# Mutating a minibinder against a COQ10 START domain protein

The target is Coenzyme Q-binding protein COQ10 START domain-containing protein.

Target sequence: MDWCRYRFRSVWDLTAPPDAVYAVLERVEEYPGWWRQVREVTSVDERTATTRLRSLVPYDLCVTARESRRDPAGLVLEAALSGDLEGWARWTLFGHRGGTRAVYEQAVEVRKPLMRRLAVPGRPVFRANHALMMSSGRRGLRRRLDEGSRTGRAVEERRFG

Starting binder sequence: NRRIRELFRIVFELFPEFAREEVEDLVESNDSEEDREEVMEEVQDTAAEIIAAAAAAASADGDSDDEDEVEEFRRQFDRFIEELEELLREKNQ

Backbone model:
Amino acid sequence: MDWCRYRFRSVWDLTAPPDAVYAVLERVEEYPGWWRQVREVTSVDERTATTRLRSLVPYDLCVTARESRRDPAGLVLEAALSGDLEGWARWTLFGHRGGTRAVYEQAVEVRKPLMRRLAVPGRPVFRANHALMMSSGRRGLRRRLDEGSRTGRAVEERRFG
Amino acid sequence: NRRIRELFRIVFELFPEFAREEVEDLVESNDSEEDREEVMEEVQDTAAEIIAAAAAAASADGDSDDEDEVEEFRRQFDRFIEELEELLREKNQ
């Protein structure tokens, strides 16, 4: 086994409908507004952005995300990752009990030179970092979707009123 | 190993800042009691995982001074967790 390779899967159950969740997740440049560990996102072009991720390793992780799949009908968003992490990340959304089940999958190799030299003892640290990031992201997304629901409700009431 | 000890020392310095920011963000948002419980559980679980990893590394070296240092970090994390719990109580009053 390559000690610098990781595969993660998380399932988030959200009360917002799938189209609303998809709309938030496809706007990667807005992630810093709700996902605290995503510190900066800078667009390079229409399908590519650089990101700076806060991390429990001693340095931020700088990762370039290039869109490899945008499928609004199938509710899939996928990006190829390069830089300090190399691999891919994917959102897959399903309707679930009137809301959305969001499945996040990620397969990456850690490319940061110091972490590669400390790969075996660093695995629990990187797993812990991922767990914190996902917990924070789930709460941040939930709050962002709740704010959007209240705003959307107000717009609908004005339109119908 | 000295590089491994340095890694964990840096992690022990960074983790409290992450955890404090999570709790402060939670206090400033319209949060539920369920959200507070979830955050504190995740912080405690993550701290336990980090401490366990440091203990395993120290045991592999067979150095009793390293094991004593890990136990001191554990005590410092316990006090830090109490500080976070108090922060949540104060801000919600």

All structures and effects on binding described here come from computational prediction, not laboratory measurement.

## Trial 1: V11T

V11, in the binder's first helix, rests against target V125. After V11T, the binder likely binds more loosely, and the mutation is dropped. The variant has no reliably predicted placement on the target. Threonine is nearly the shape of valine, so the probable cost is putting a hydroxyl into a nonpolar contact.

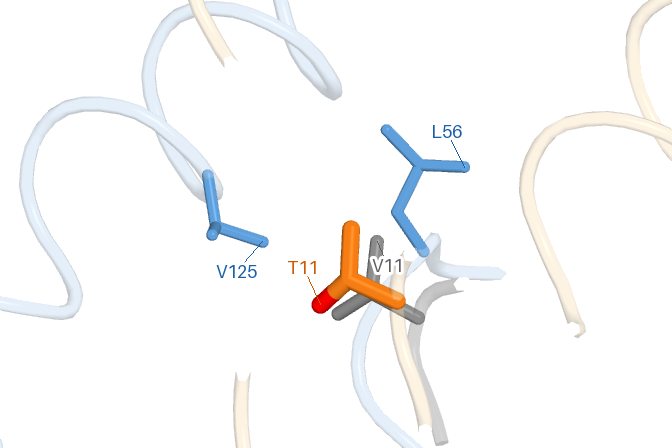
V11T beside target L56 and V125, with the old side chain gray, the new one orange and target residues blue. In every panel, a dashed line is a polar contact in that particular model; the description keeps to bonds found in a majority of the models.

## Trial 2: F18K

Further along helix 1, F18 lies across target R54, S55 and L56. The predicted consequence of F18K is a large loss of binding, so phenylalanine stays. Again the binder cannot be positioned with confidence. Lysine presumably gives up the ring's broad packing surface while bringing positive charge toward target R54.

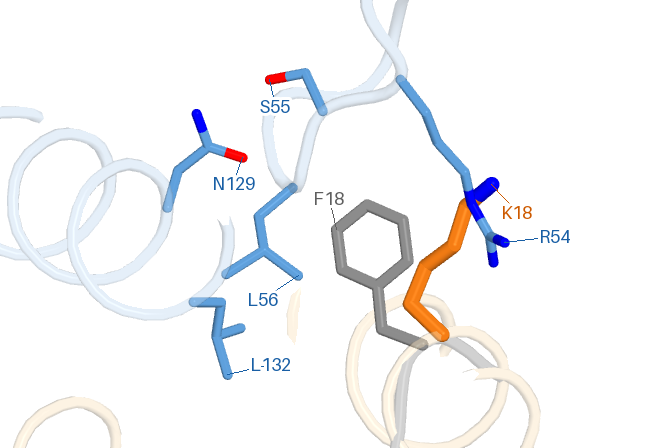
F18K near target R54, S55 and L56, with the variant superimposed on the earlier design's pose.

## Trial 3: S29H

Binder S29, in helix 1, only grazes target R143. With S29H in place, the target is predicted to be engaged better, and this becomes the best design so far. Histidine packs against R143, probably because its ring spans a gap that serine is too short to fill.

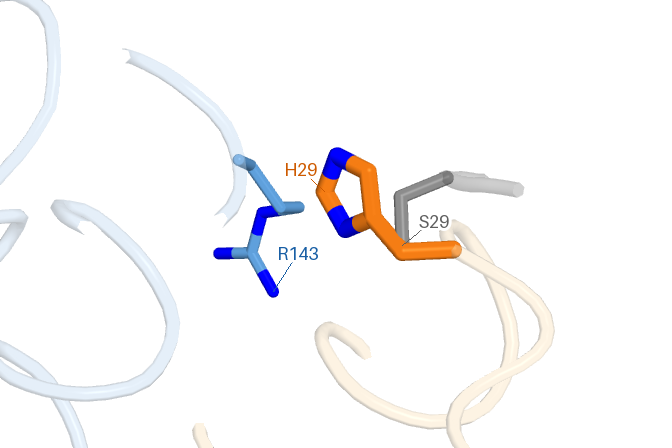
S29H beside target R143.

## Trial 4: I4L

Near the start of helix 1, I4 contacts target L118 and P121. Under I4L, predicted affinity holds steady, and the mutation is not kept. The leucine finds no consistent partner, and binder L14 loses touch with target L56. The packing at position 4 appears to contribute little.

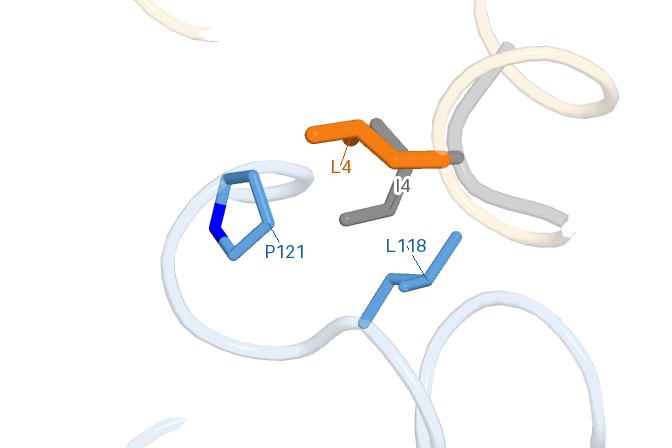
I4L with target L118 and P121.

## Trial 5: D35S

In the binder's second helix, D35 lies against target R139 and forms a salt bridge with R142. With D35S, modelled binding is about the same as for the best design so far, which keeps its aspartate. Serine loses the bridge and merely brushes R139. This ion pair seems dispensable, perhaps because other binder acids face the same arginine cluster.

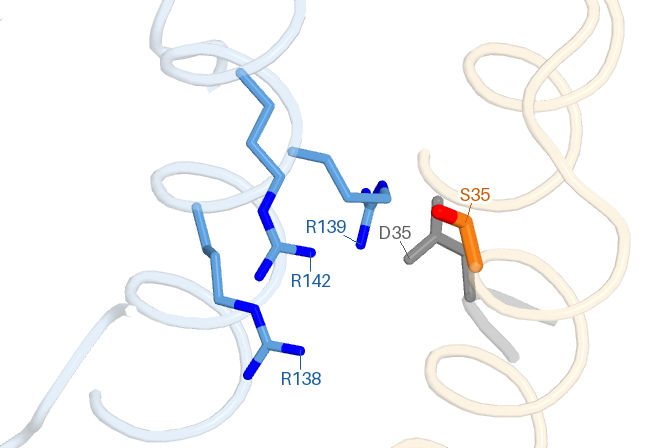
D35S near target R138, R139 and R142.

## Trial 6: E22Y

E22, in helix 1, forms salt bridges with target R36 and R139 and a hydrogen bond with Q37. After E22Y, the binder likely binds far more loosely, and the mutation is discarded. No trustworthy arrangement of the complex emerges. A bulky, neutral ring probably fits poorly in a polar site where a carboxylate offsets the arginines.

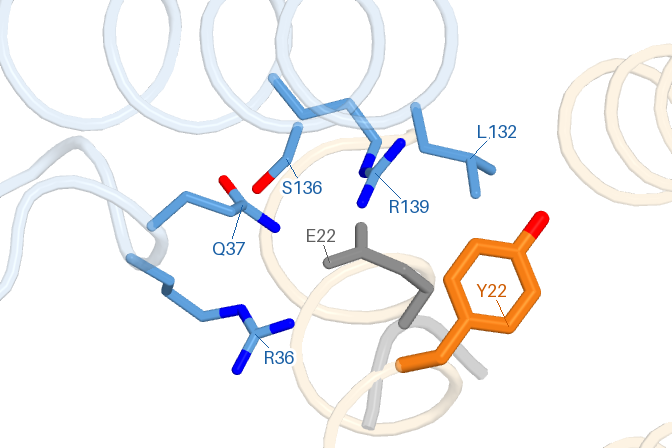
E22Y near target R36, Q37 and R139, with the variant overlaid on the earlier design's pose.

## Trial 7: I4L, D31A, D35E and E72T

Binder I4 touches target L118 and P121, while D31, in the loop after helix 1, pairs with target R143. Binder D35 contacts target R139 and R142, and E72, in helix 3, has no regular partner. Together, the four mutations make no appreciable difference to predicted binding, and none is kept.

This time L4 retains both contacts. A31 and T72 stay clear of the target, and E35 touches R139 without bridging to R142. Elsewhere, binder R3 gains packing against target R117, and binder I10 against target Y59. These gains may offset the lost salt bridges, or the bridges may simply matter little.

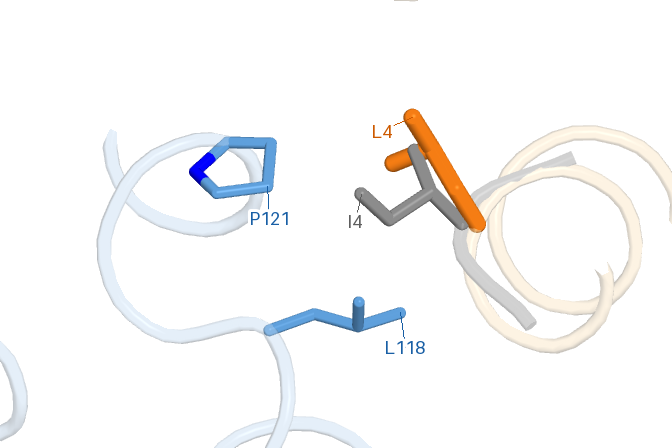
I4L with target L118 and P121.

## Trial 8: R3E

R3, at the tip of helix 1, rests on target L118, with its positive charge close to target R117. With R3E in place, the target is predicted to be engaged far better, making this the best design so far. Glutamate keeps the L118 contact, packs against R117 and forms a salt bridge with it. Binder D35 also gains a bridge to target R138. The likely explanation is that one mutation both removes a repulsion and supplies an attraction.

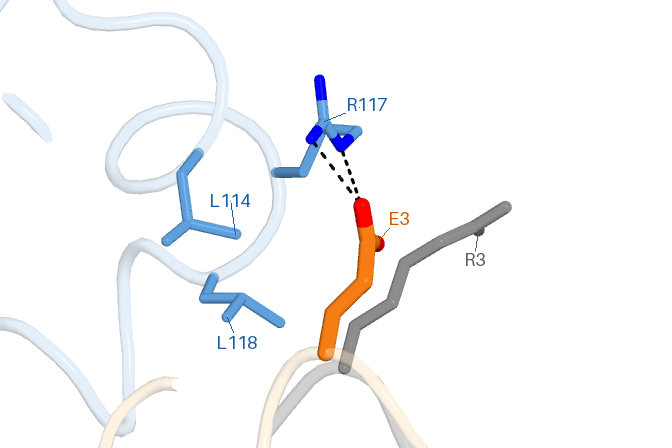
R3E beside target L114, R117 and L118.

## Trial 9: E17R, E22D, A57S and D66L

In helix 1, E17 pairs with target R54, and E22 with target R36 and R139 while hydrogen bonding to Q37. Binder A57 in helix 2 and D66 in helix 3 make no lasting contact with the target. With all four mutations, predicted affinity rises, and the set is carried forward as the best design so far.

R17 lets go of target R54, and D22 takes up that salt bridge in place of those to R36 and R139, keeping the bond to Q37. S57 just reaches target P121, while L66 stays off the target. Binder F18 gains a backbone hydrogen bond to R54, F8 gains packing on target V125, and I4 trades target L118 for P121. Binder E3 loses its packing on target R117, and D31 a bridge to target R139. The rearrangement around R54 may help, but no single mutation can be credited.

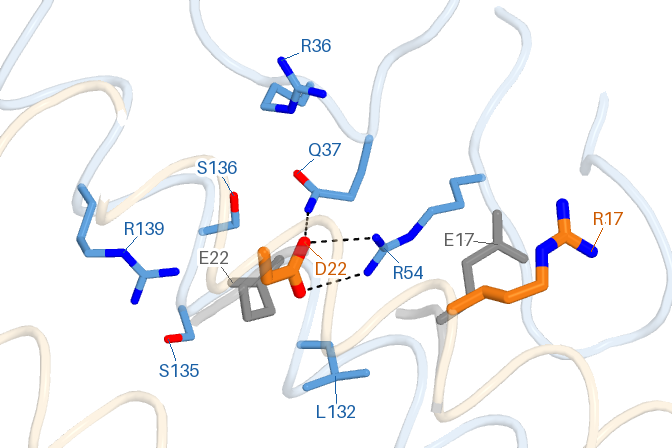
E22D and E17R near target R36, Q37, R54 and R139.

## Trial 10: L14N

L14, midway along helix 1, sits against target L56. With L14N, modelled binding is weaker than for the best design so far, so leucine stays. Asparagine still touches L56 and adds a hydrogen bond to its backbone. However, binder F18 loses its backbone bond to target R54, and D22 its links to target Q37 and R54. The new bond apparently cannot repay the reduced hydrophobic surface and the disturbance next door.

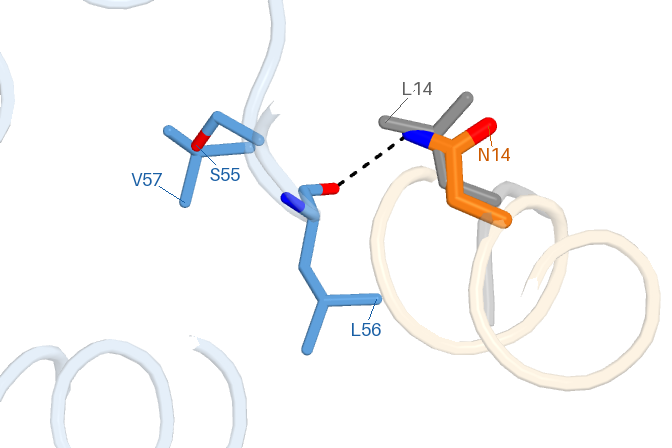
L14N beside target S55, L56 and V57.

## Trial 11: D35E

Binder D35 now bridges to target R138 and R142 and lies against R139. After D35E, the binder likely binds as before, and the mutation is not adopted. The longer acid keeps R139 and R142 but loses R138. As with serine, the result suggests a forgiving position.

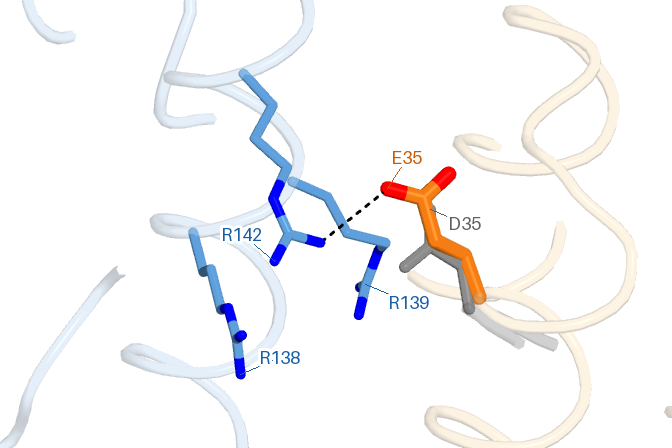
D35E near target R138, R139 and R142.

## Trial 12: L7F

L7, in helix 1, nestles against target P58 and L118. The predicted effect of L7F on binding is negligible, and leucine is retained. The ring keeps both partners and extends to target L114, G122 and V125. Binder L14 gains contact with target P58, but binder F8 loses V125. The larger side chain may be redistributing packing more than adding to it.

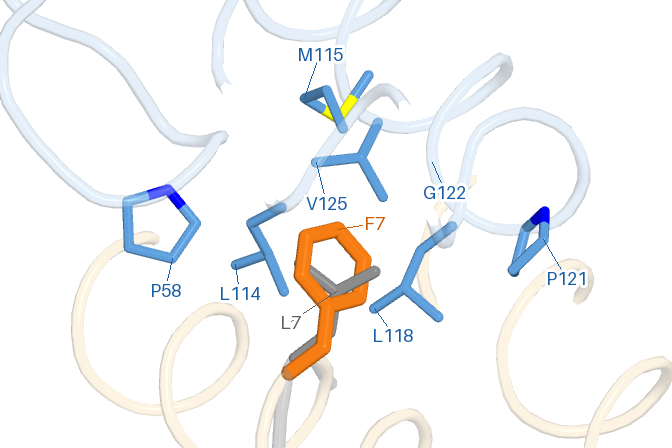
L7F among target P58, L114, L118, G122 and V125.

## Trial 13: I4H, L7V, E21D and E49R

In helix 1, I4 touches target P121, L7 touches target P58 and L118, and E21 forms salt bridges with target R36, R39 and R54. E49, in helix 2, skims target P124. With these mutations, the target is predicted to be engaged less well than by the best design so far, and all are dropped.

H4 contacts target L118 and hydrogen bonds to the R117 backbone, V7 keeps its partners and adds target L114, and R49 meets target A128. Binder S57 settles against target P121. D21, however, loses the salt bridges and only grazes R36. Binder E3 also loses target L118, V11 loses target V125, and F18 loses its backbone bond to target R54. Shortening the acid at 21 is a plausible cause, though this trial does not isolate it.

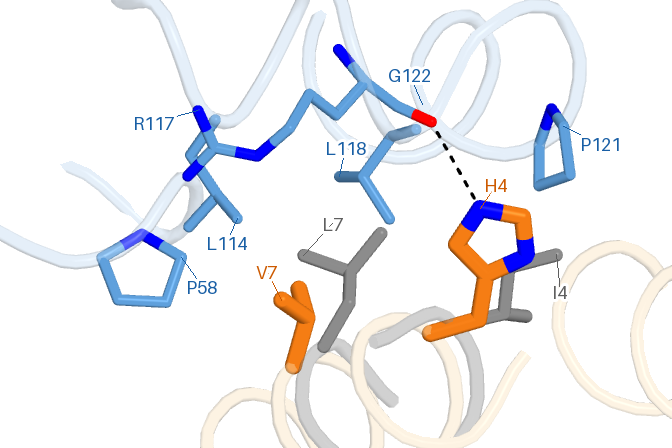
L7V and I4H near target P58, L114, R117, L118 and P121.

## Trial 14: F18L

Binder F18 covers target R54, S55 and L56, with a backbone hydrogen bond to R54. Under F18L, predicted affinity falls, and phenylalanine stays. Leucine still reaches R54 and L56 but loses S55 and the hydrogen bond. Binder D22 swaps target Q37 and R54 for R36, E21 loses target R39, and E3 regains packing on target R117. Taken with lysine's larger loss, this suggests that hydrophobicity helps here but the full ring fits better.

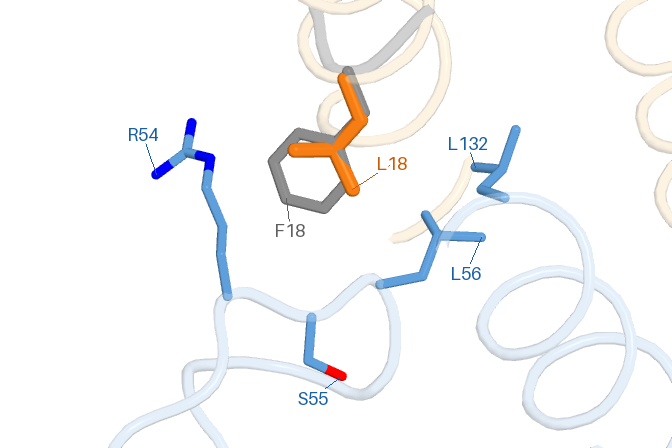
F18L beside target R54, S55 and L56.

## Trial 15: I10T

I10, in helix 1, leans on target P58. With I10T, modelled binding is about the same as for the best design so far, which stays unchanged. Threonine preserves the contact. Position 10 probably lies nearer the rim than position 11, where a hydroxyl can still face water.

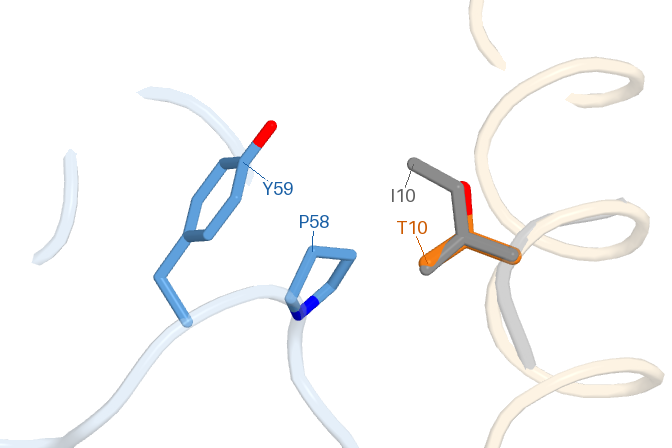
I10T beside target P58 and Y59.

## Trial 16: I4L

Binder I4 now packs only against target P121. After I4L, the binder likely binds as before, and isoleucine remains. Leucine holds the P121 contact. Binder E3 shifts its packing from target L118 to R117, L7 gains target L114, and F8 loses target V125. The two isomers again appear interchangeable.

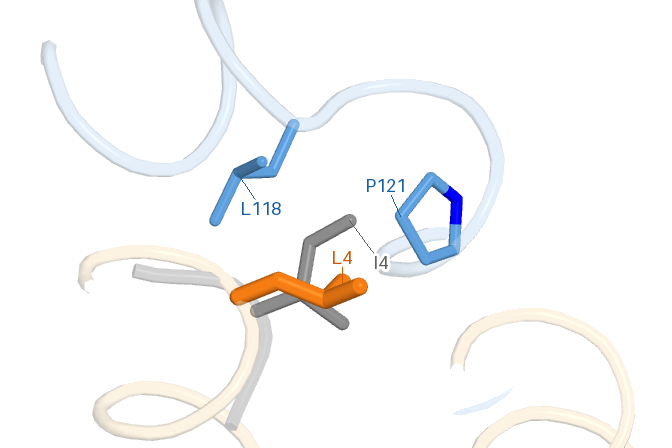
I4L with target L118 and P121.

## What this target wants from a binder

The best design overall comes from trial 9 and carries R3E, E17R, E22D, S29H, A57S and D66L. It is predicted to bind far better than the starting design, with a confidently modelled interface.

Final binder sequence: NREIRELFRIVFELFPRFAREDVEDLVEHNDSEEDREEVMEEVQDTAAEIIAAAAASASADGDSDLEDEVEEFRRQFDRFIEELEELLREKNQ

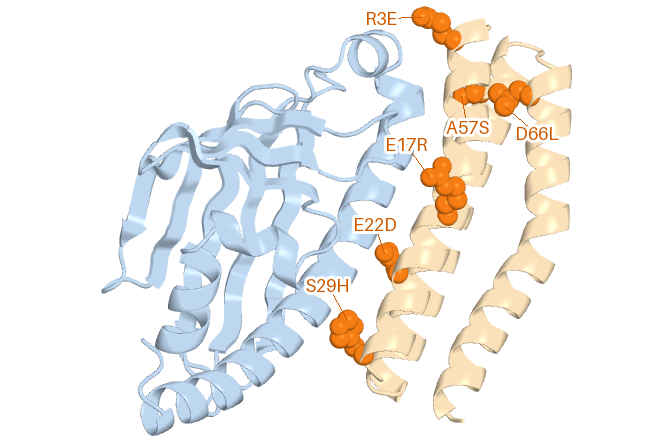
The final complex, with the target pale blue, the binder pale orange and side chains that differ from the start as orange spheres.

The predictions favor a hydrophobic face on binder helix 1: valine at 11 against target V125, leucine at 14 against target L56, and phenylalanine at 18 over target R54, S55 and L56. Binder F8 and F15, with T46, I50 and A53 in helix 2, extend this packing but are not mutated here.

Around that face, they favor side chains that complement the target's arginines. Glutamate at binder position 3, opposite target R117, gives the largest predicted gain from a single mutation, and histidine at 29 adds packing on target R143. Position 22 appears to suit an acid, and 21 probably needs the reach of glutamate, although that evidence comes from a combined trial. Binder positions 4, 7, 10 and 35 accept the single substitutions tried without benefit.

The predictions argue against polar residues at binder positions 11 and 14, lysine or leucine at 18, tyrosine at 22, and a positive charge facing target R117. Extra contacts alone do not ensure better predicted binding, especially when neighboring ones are lost.